Scientist: The target is FliS, a flagellar secretion chaperone from Paenibacillaceae. Its sequence is: MASQNISAYQSYQKNKYETASPHRLILMLYNGAVQYAMRAQRAIQSGDVKETNQYIQKTQAILYELISSLNEKEGGELARNLKNLYLYIIDRLIQANIKKNPDYIEEIIGHLNELKSAWEQIGKEVSLG

The starting design is a 68-residue minibinder: SEEDEGLSPVERARKRLRKLKRRIRELEEQKKEAKAKGDEERAEEISKELFRVGMMALAALVELQAHQ

Computed backbone of the complex, before any changes:
């Protein structure tokens, strides 16, 4: 199943063990989260409860992966703030699923794109490559 | 040093982001050197650190953007 459609998250999992650059890995996580959120949104709009649940769960899994990568001891308040933003997004995904409301997903996609854009800015500023 | 004593919270976050970006550059160079020597274990250790430092840099940038 996974081999037929390599999602951005599946590409992340593969490249994580093949020593791909961390800039690329974090981008793959955000791209995967956006892709899964968009699929969940379309599933909500079409009334497909099974696909809605599936893609919300996949989006949440990526957010938990991002949370697990934060080091709160070293990162302090900044790491806690970013973790709290991820937890907020996870809660909005829960509410989107409960209410079957695609507007919640649109808000979530906005947050994910802002995070992705910030990460792209860091990559440009440190000339990762 | 005591350079942080006169800084506003925004200035401290900006200073931290600059330090984190410099650390990323240093780690990328070390990873290139490790790979050139065939030291895959060292390259993997550096990659894990880069991921963590990258997440801290992202957290710092997001904080700064919230103040603008």
């Amino acid at each position: 199943m996974a081999s037929q459609n390599i999602s951005a998250y599946q590409s992340y999992q593969k490249n994580k063990y093949e020593t791909a650059s961390p800039h690329r890995l974090i981008l793959m996580l955000y791209n995967g989260a956006v892709q899964y959120a968009m699929r969940a949104q379309r599933a909500i709009q079409s009334g497909d409860v099974k696909e809605t649940n599936q893609y919300i769960q996949k989006t949440q899994a990526i957010l938990y992966e991002l949370i697990s990568s934060l080091n709160e001891k070293e990162g302090g308040e900044l790491a806690r703030n970013l973790k709290n933003l991820y937890l907020y997004i996870i809660d909005r995904l829960i509410q989107a699923n409960i209410k079957k409301n695609p507007d919640y997903i649109e808000e979530i996609i906005g947050h994910l794109n802002e995070l992705k854009s910030a990460w792209e800015q860091i990559g440009k500023e440190v000339s990762l490559g | 040093s005591e350079e942080d004593e006169g800084l506003s919270p925004v200035e401290r976050a900006r200073k931290r982001l600059r330090k984190l970006k410099r650390r990323i550059r240093e780690l990328e160079e070390q990873k290139k050197e490790a790979k050139a020597k065939g030291d895959e274990e060292r390259a993997e250790e550096i990659s894990k650190e880069l991921f963590r430092v990258g997440m801290m840099a992202l957290a710092a940038l997001v904080e700064l953007q919230a103040h603008q």

Where does it sit?

Colleague: On a mostly helical surface that includes FliS Ile26, Leu78, Leu82 and Ile122. The binder's second helix makes most of the contacts, with help from the first. All structures and outcomes here are computed rather than measured.

Scientist: Should I expect K31R/H67Q to boost binding?

Colleague: Yes, a boost is predicted. In the binder's first helix, Lys31 only grazes FliS, whereas Arg31 hydrogen-bonds to the target's Thr19 backbone and rests against its Ser21. Position 67 has no steady contact either way. The arginine may explain the gain, but the substitutions come together, and both enter the baseline, our best design so far.

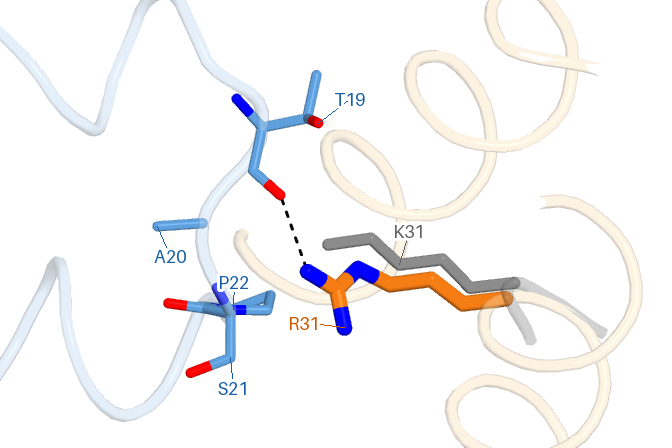
K31R near FliS Thr19, Ser21 and Pro22, with the old side chain gray, the new one orange and target residues blue. In every panel, a dashed line is a polar contact in that particular model; the discussion ignores those that don't recur across predictions.

Scientist: Does S47H/L61F leave binding unchanged?

Colleague: No, predicted binding drops sharply. In the baseline's second helix, Ser47 skims FliS Pro22, and Leu61 fits against FliS Ala118, Gln121 and Ile122. The variant has no reliable placement. Phenylalanine may be too bulky, though the histidine could also be responsible.

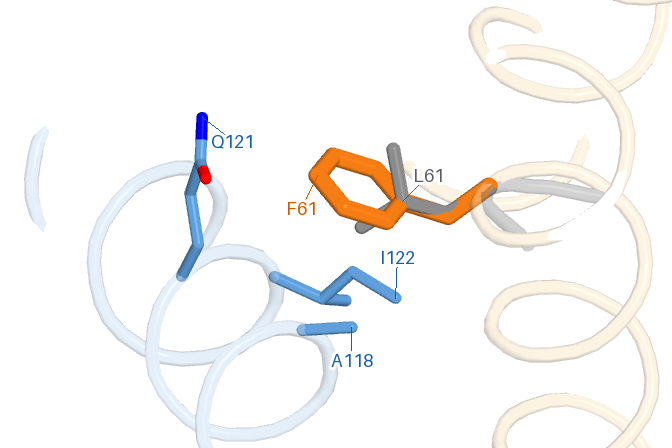
L61F beside FliS Ala118, Gln121 and Ile122.

Scientist: Tighter or looser binding after K35A/A59R?

Colleague: Looser, as modelled. Binder Lys35 only brushes FliS Thr19, while Ala59 nestles against the target's Leu78 and Leu82. The variant sits differently, and neither new residue keeps a steady contact. A long, charged side chain probably suits those leucines poorly.

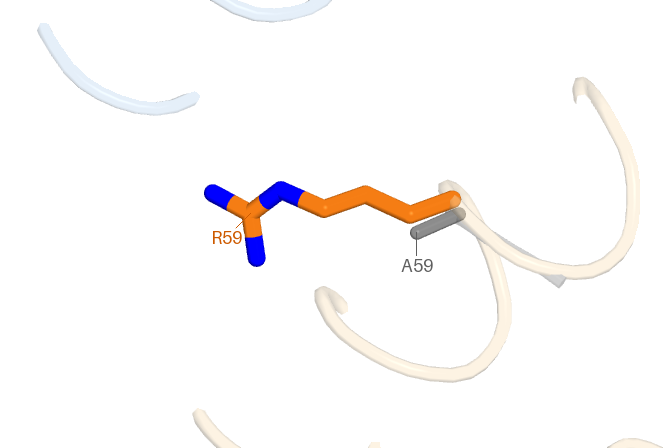
A59R with the old binder laid onto the new pose, and no target residue close enough to draw.

Scientist: Compare R31S with the baseline: which binds more tightly?

Colleague: The baseline is predicted to. Serine loses arginine's hydrogen bond to FliS Thr19 and its contact with FliS Ser21, presumably because it is too short to reach that loop.

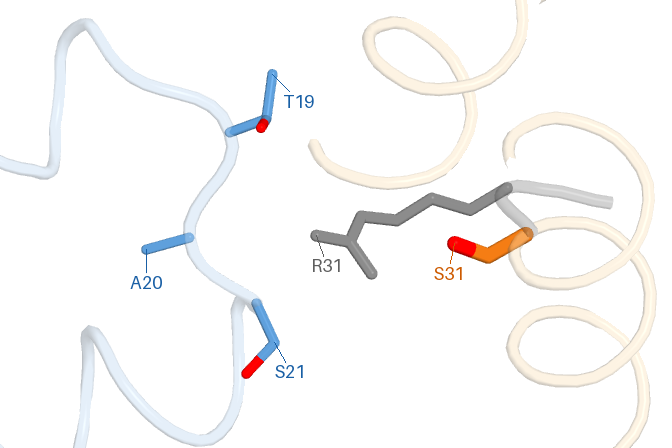
R31S near FliS Thr19, Ala20 and Ser21.

Scientist: After L50I/A57V, does binding go down?

Colleague: Yes, it is expected to fall steeply. In the baseline, Leu50 touches FliS Pro22 and Ala57 touches FliS Ile122; the variant cannot be placed with confidence. Both new side chains branch near the backbone, which could crowd the interface or weaken the helix.

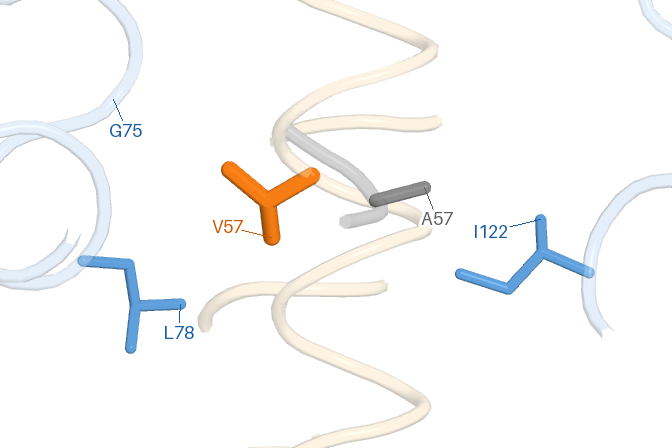
A57V with FliS Gly75, Leu78 and Ile122.

Scientist: Is the effect of R25W/R31L on affinity positive, negative, or null?

Colleague: Strongly negative in the prediction, with no dependable bound arrangement. Binder Arg25 and Arg31 hydrogen-bond to the FliS backbone at Glu125 and Thr19, respectively. Largely hydrophobic replacements may remove both of these first-helix anchors.

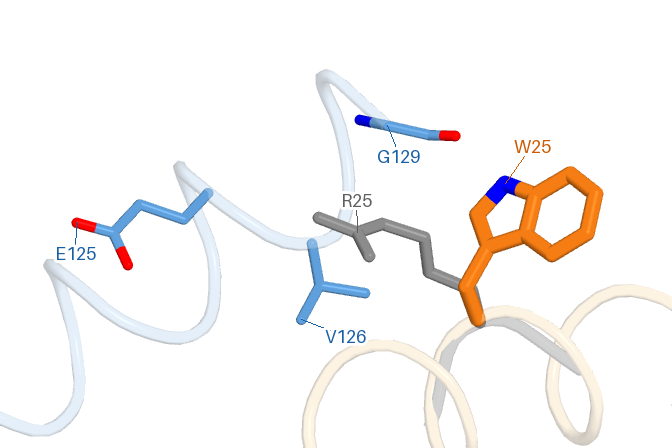
R25W beside FliS Glu125, Val126 and Gly129.

Scientist: Should I expect R42K/E63H to strengthen binding?

Colleague: Yes, a gain is predicted, making this the baseline. Binder position 42 has no steady contact before or after. His63, like the glutamate, lies against FliS Leu78 and hydrogen-bonds to FliS Asn81, so the contacts don't explain the improvement.

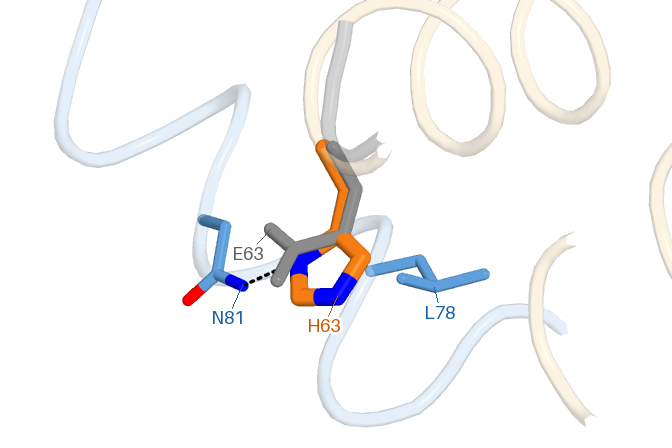
E63H next to FliS Leu78 and Asn81.

Scientist: Does binding stay the same with R31L/H63M?

Colleague: No, computed binding is far weaker, with no trustworthy placement. Binder Arg31 only grazes FliS in this baseline, while His63 hydrogen-bonds to the target's Asn81. Methionine is unlikely to keep that bond, but either substitution could be at fault.

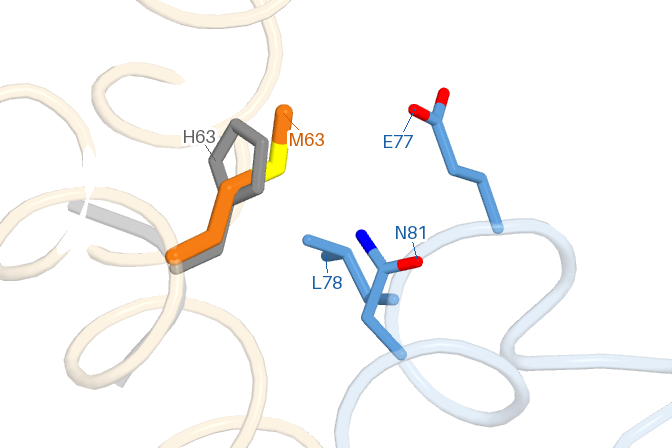
H63M with FliS Glu77, Leu78 and Asn81.

Scientist: Tighter or looser with R25K?

Colleague: Looser, by prediction. Binder Lys25 still touches FliS Gly129 but loses arginine's contact with the target's Val126 and hydrogen bond to its Glu125 backbone. Positive charge alone seems insufficient; arginine's reach and broad tip may matter.

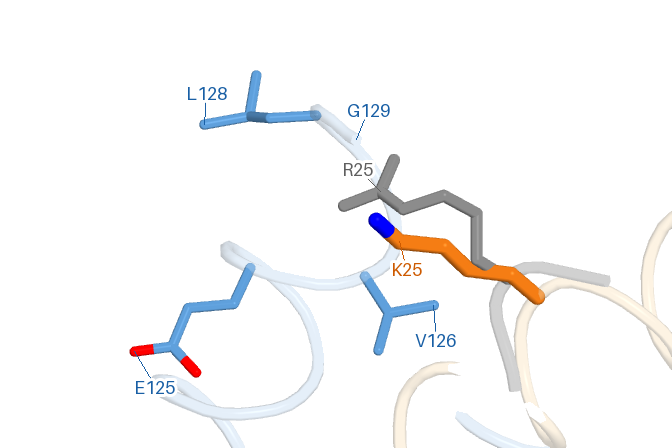
R25K near FliS Glu125, Val126 and Gly129.

Scientist: Which binds more tightly, F51I/A59V or the baseline?

Colleague: The baseline, by a wide predicted margin. Its Phe51 lies across FliS Pro22, Leu25, Ile26 and Ser69, and its Ala59 meets FliS Leu78 and Leu82. One side chain shrinks and the other grows, but without a reliable complex the contacts can't say which matters.

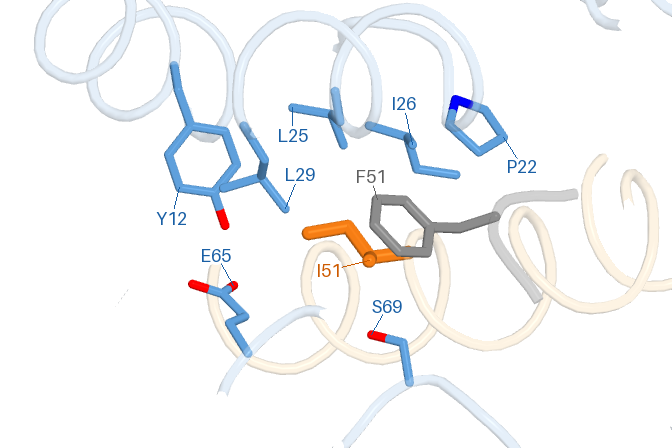
F51I among FliS Pro22, Leu25, Ile26 and Ser69.

Scientist: Does binding decline after R52Y/L61F?

Colleague: Yes, modelled binding plunges, and the binder's position becomes uncertain. Tyrosine cannot keep Arg52's salt bridge to FliS Glu74, and phenylalanine again replaces the leucine beside FliS Ala118 and Ile122. That casts suspicion on L61F without isolating it.

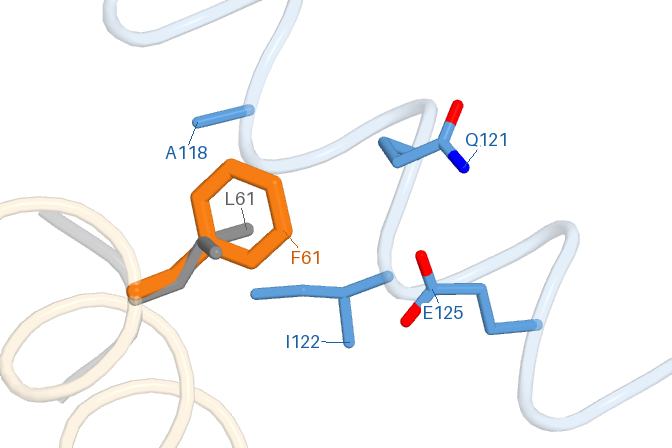
L61F with FliS Ala118, Gln121, Ile122 and Glu125.

Scientist: Is the effect of F51I alone positive, negative, or null?

Colleague: Strongly positive for predicted affinity, so it joins the baseline. Of phenylalanine's contacts, Ile51 keeps only FliS Pro22, while binder Met55 now reaches FliS Ser69. Removing the ring may let the helix settle better. This also implicates A59V, at least in combination, in the earlier loss.

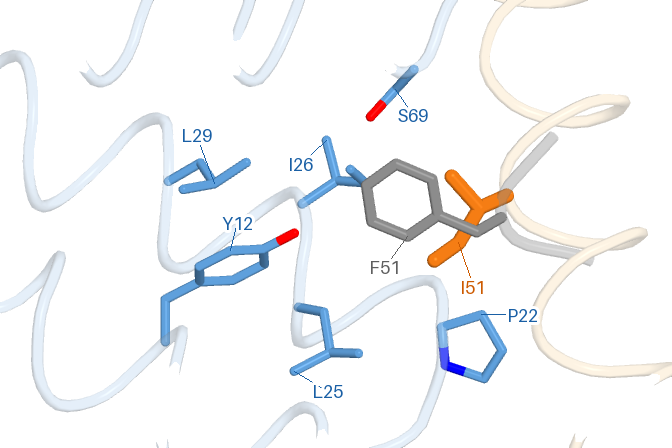
F51I near FliS Pro22, Leu25, Ile26 and Ser69.

Scientist: Should I expect a boost from M55R?

Colleague: No, expect a large decline. Binder Met55 sits among FliS Ile26, Leu66, Ser69, Leu70, Tyr86 and Trp119. Arginine adds hydrogen bonds there, to Ser69, Tyr86 and the Leu66 backbone, but loses Trp119, and binder Arg25 leaves FliS Gly129. Burying a charge in this oily pocket probably costs more than the bonds repay.

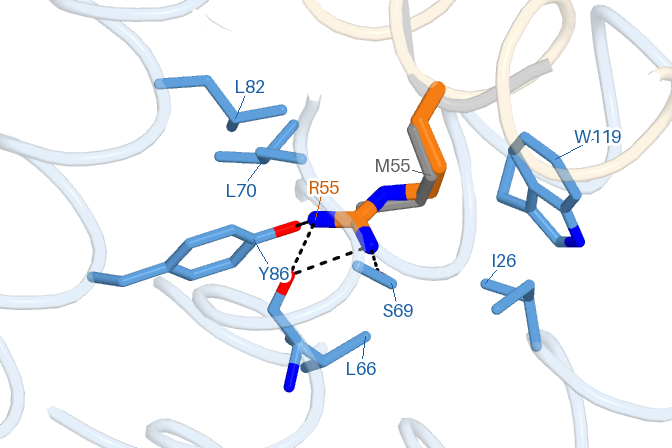
M55R among FliS Leu66, Ser69, Tyr86 and Trp119.

Scientist: Does L58I/H63N leave binding unchanged?

Colleague: No, predicted binding goes down. Binder Ile58 keeps FliS Tyr30 and Trp119 but loses Leu82, Ala118 and Ile122, while position 63 touches FliS Leu78 either way. Contacts elsewhere come and go too. Leucine's shape may fit better, though the asparagine could contribute.

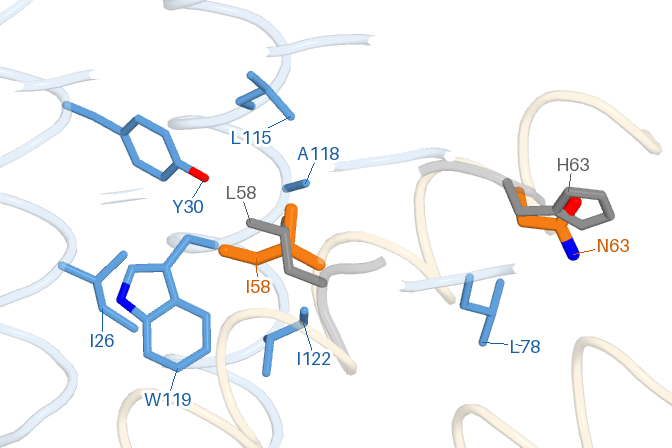
L58I/H63N with FliS Tyr30, Leu78, Ala118, Trp119 and Ile122.

Scientist: Tighter or looser after I51M/L61H?

Colleague: Looser, as computed. Binder Met51 adds contacts with FliS Leu25, Ile26 and Ser69, His61 keeps leucine's partners, and Arg31 regains its hydrogen bond to FliS Thr19. Those contacts don't explain the decline, though histidine may be too polar beside FliS Ile122.

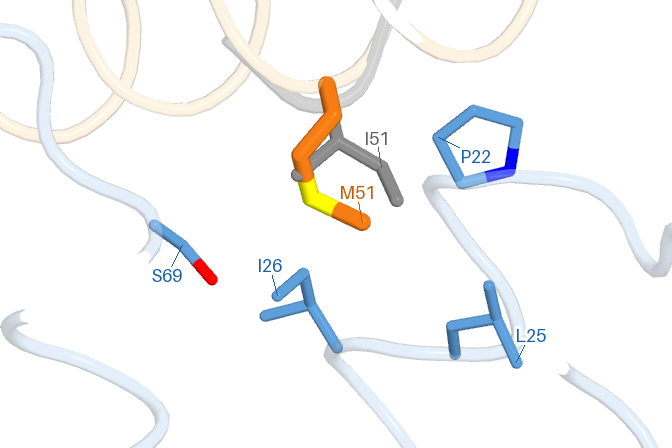
I51M beside FliS Pro22, Leu25, Ile26 and Ser69.

Scientist: Compare L50V/M55W with the baseline: which holds FliS more tightly?

Colleague: The baseline is predicted to, by far; the variant finds no convincing placement. Valine shortens the side chain touching FliS Pro22, and tryptophan may overfill the target pocket that holds binder Met55. Their effects can't be separated.

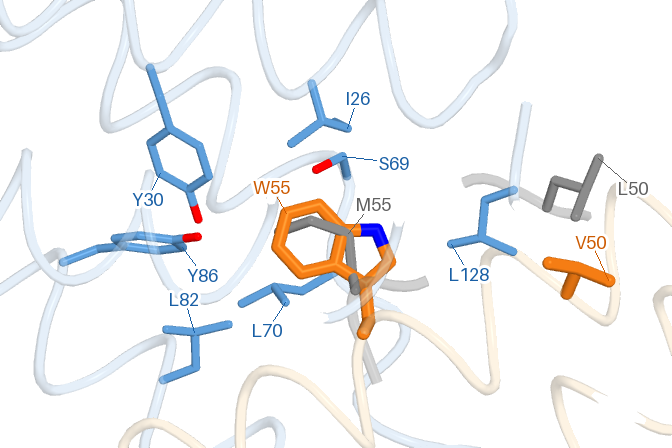
L50V/M55W with FliS Ile26, Ser69, Leu70 and Tyr86.

Scientist: Which design is best overall?

Colleague: The one carrying K31R/R42K/F51I/E63H/H67Q. It is predicted to bind far better than the start, with a confidently modelled interface: SEEDEGLSPVERARKRLRKLKRRIRELEEQRKEAKAKGDEEKAEEISKELIRVGMMALAALVHLQAQQ

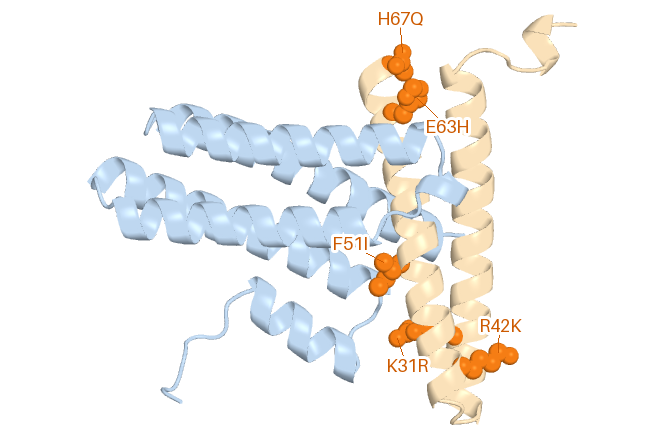
The final complex, with FliS pale blue, the binder pale orange and side chains that differ from the start as orange spheres.

Scientist: What does FliS want from a binder?

Colleague: The predictions favor a closely fitted hydrophobic face on the second helix. At its center, flexible, uncharged Met55 fills the pocket around FliS Leu66 and Tyr86, and Leu58 spans FliS Tyr30, Trp119 and Ile122. Around them, the best binder keeps leucines at 50 and 61 and small alanines at 57 and 59, with histidine at 63 against FliS Leu78. The evidence for these, and for Leu58, comes from paired substitutions. At binder position 51, beside FliS Pro22, isoleucine is strongly favored over phenylalanine.

On the first helix, they favor arginine over lysine at 25, near FliS Val126, and over serine at 31, near the loop holding FliS Ser21. They argue against arginine at 55 and, less certainly, against enlarging the alanines, putting rings at 61 or making the first-helix arginines hydrophobic. Extra contacts or hydrogen bonds alone do not ensure tighter predicted binding.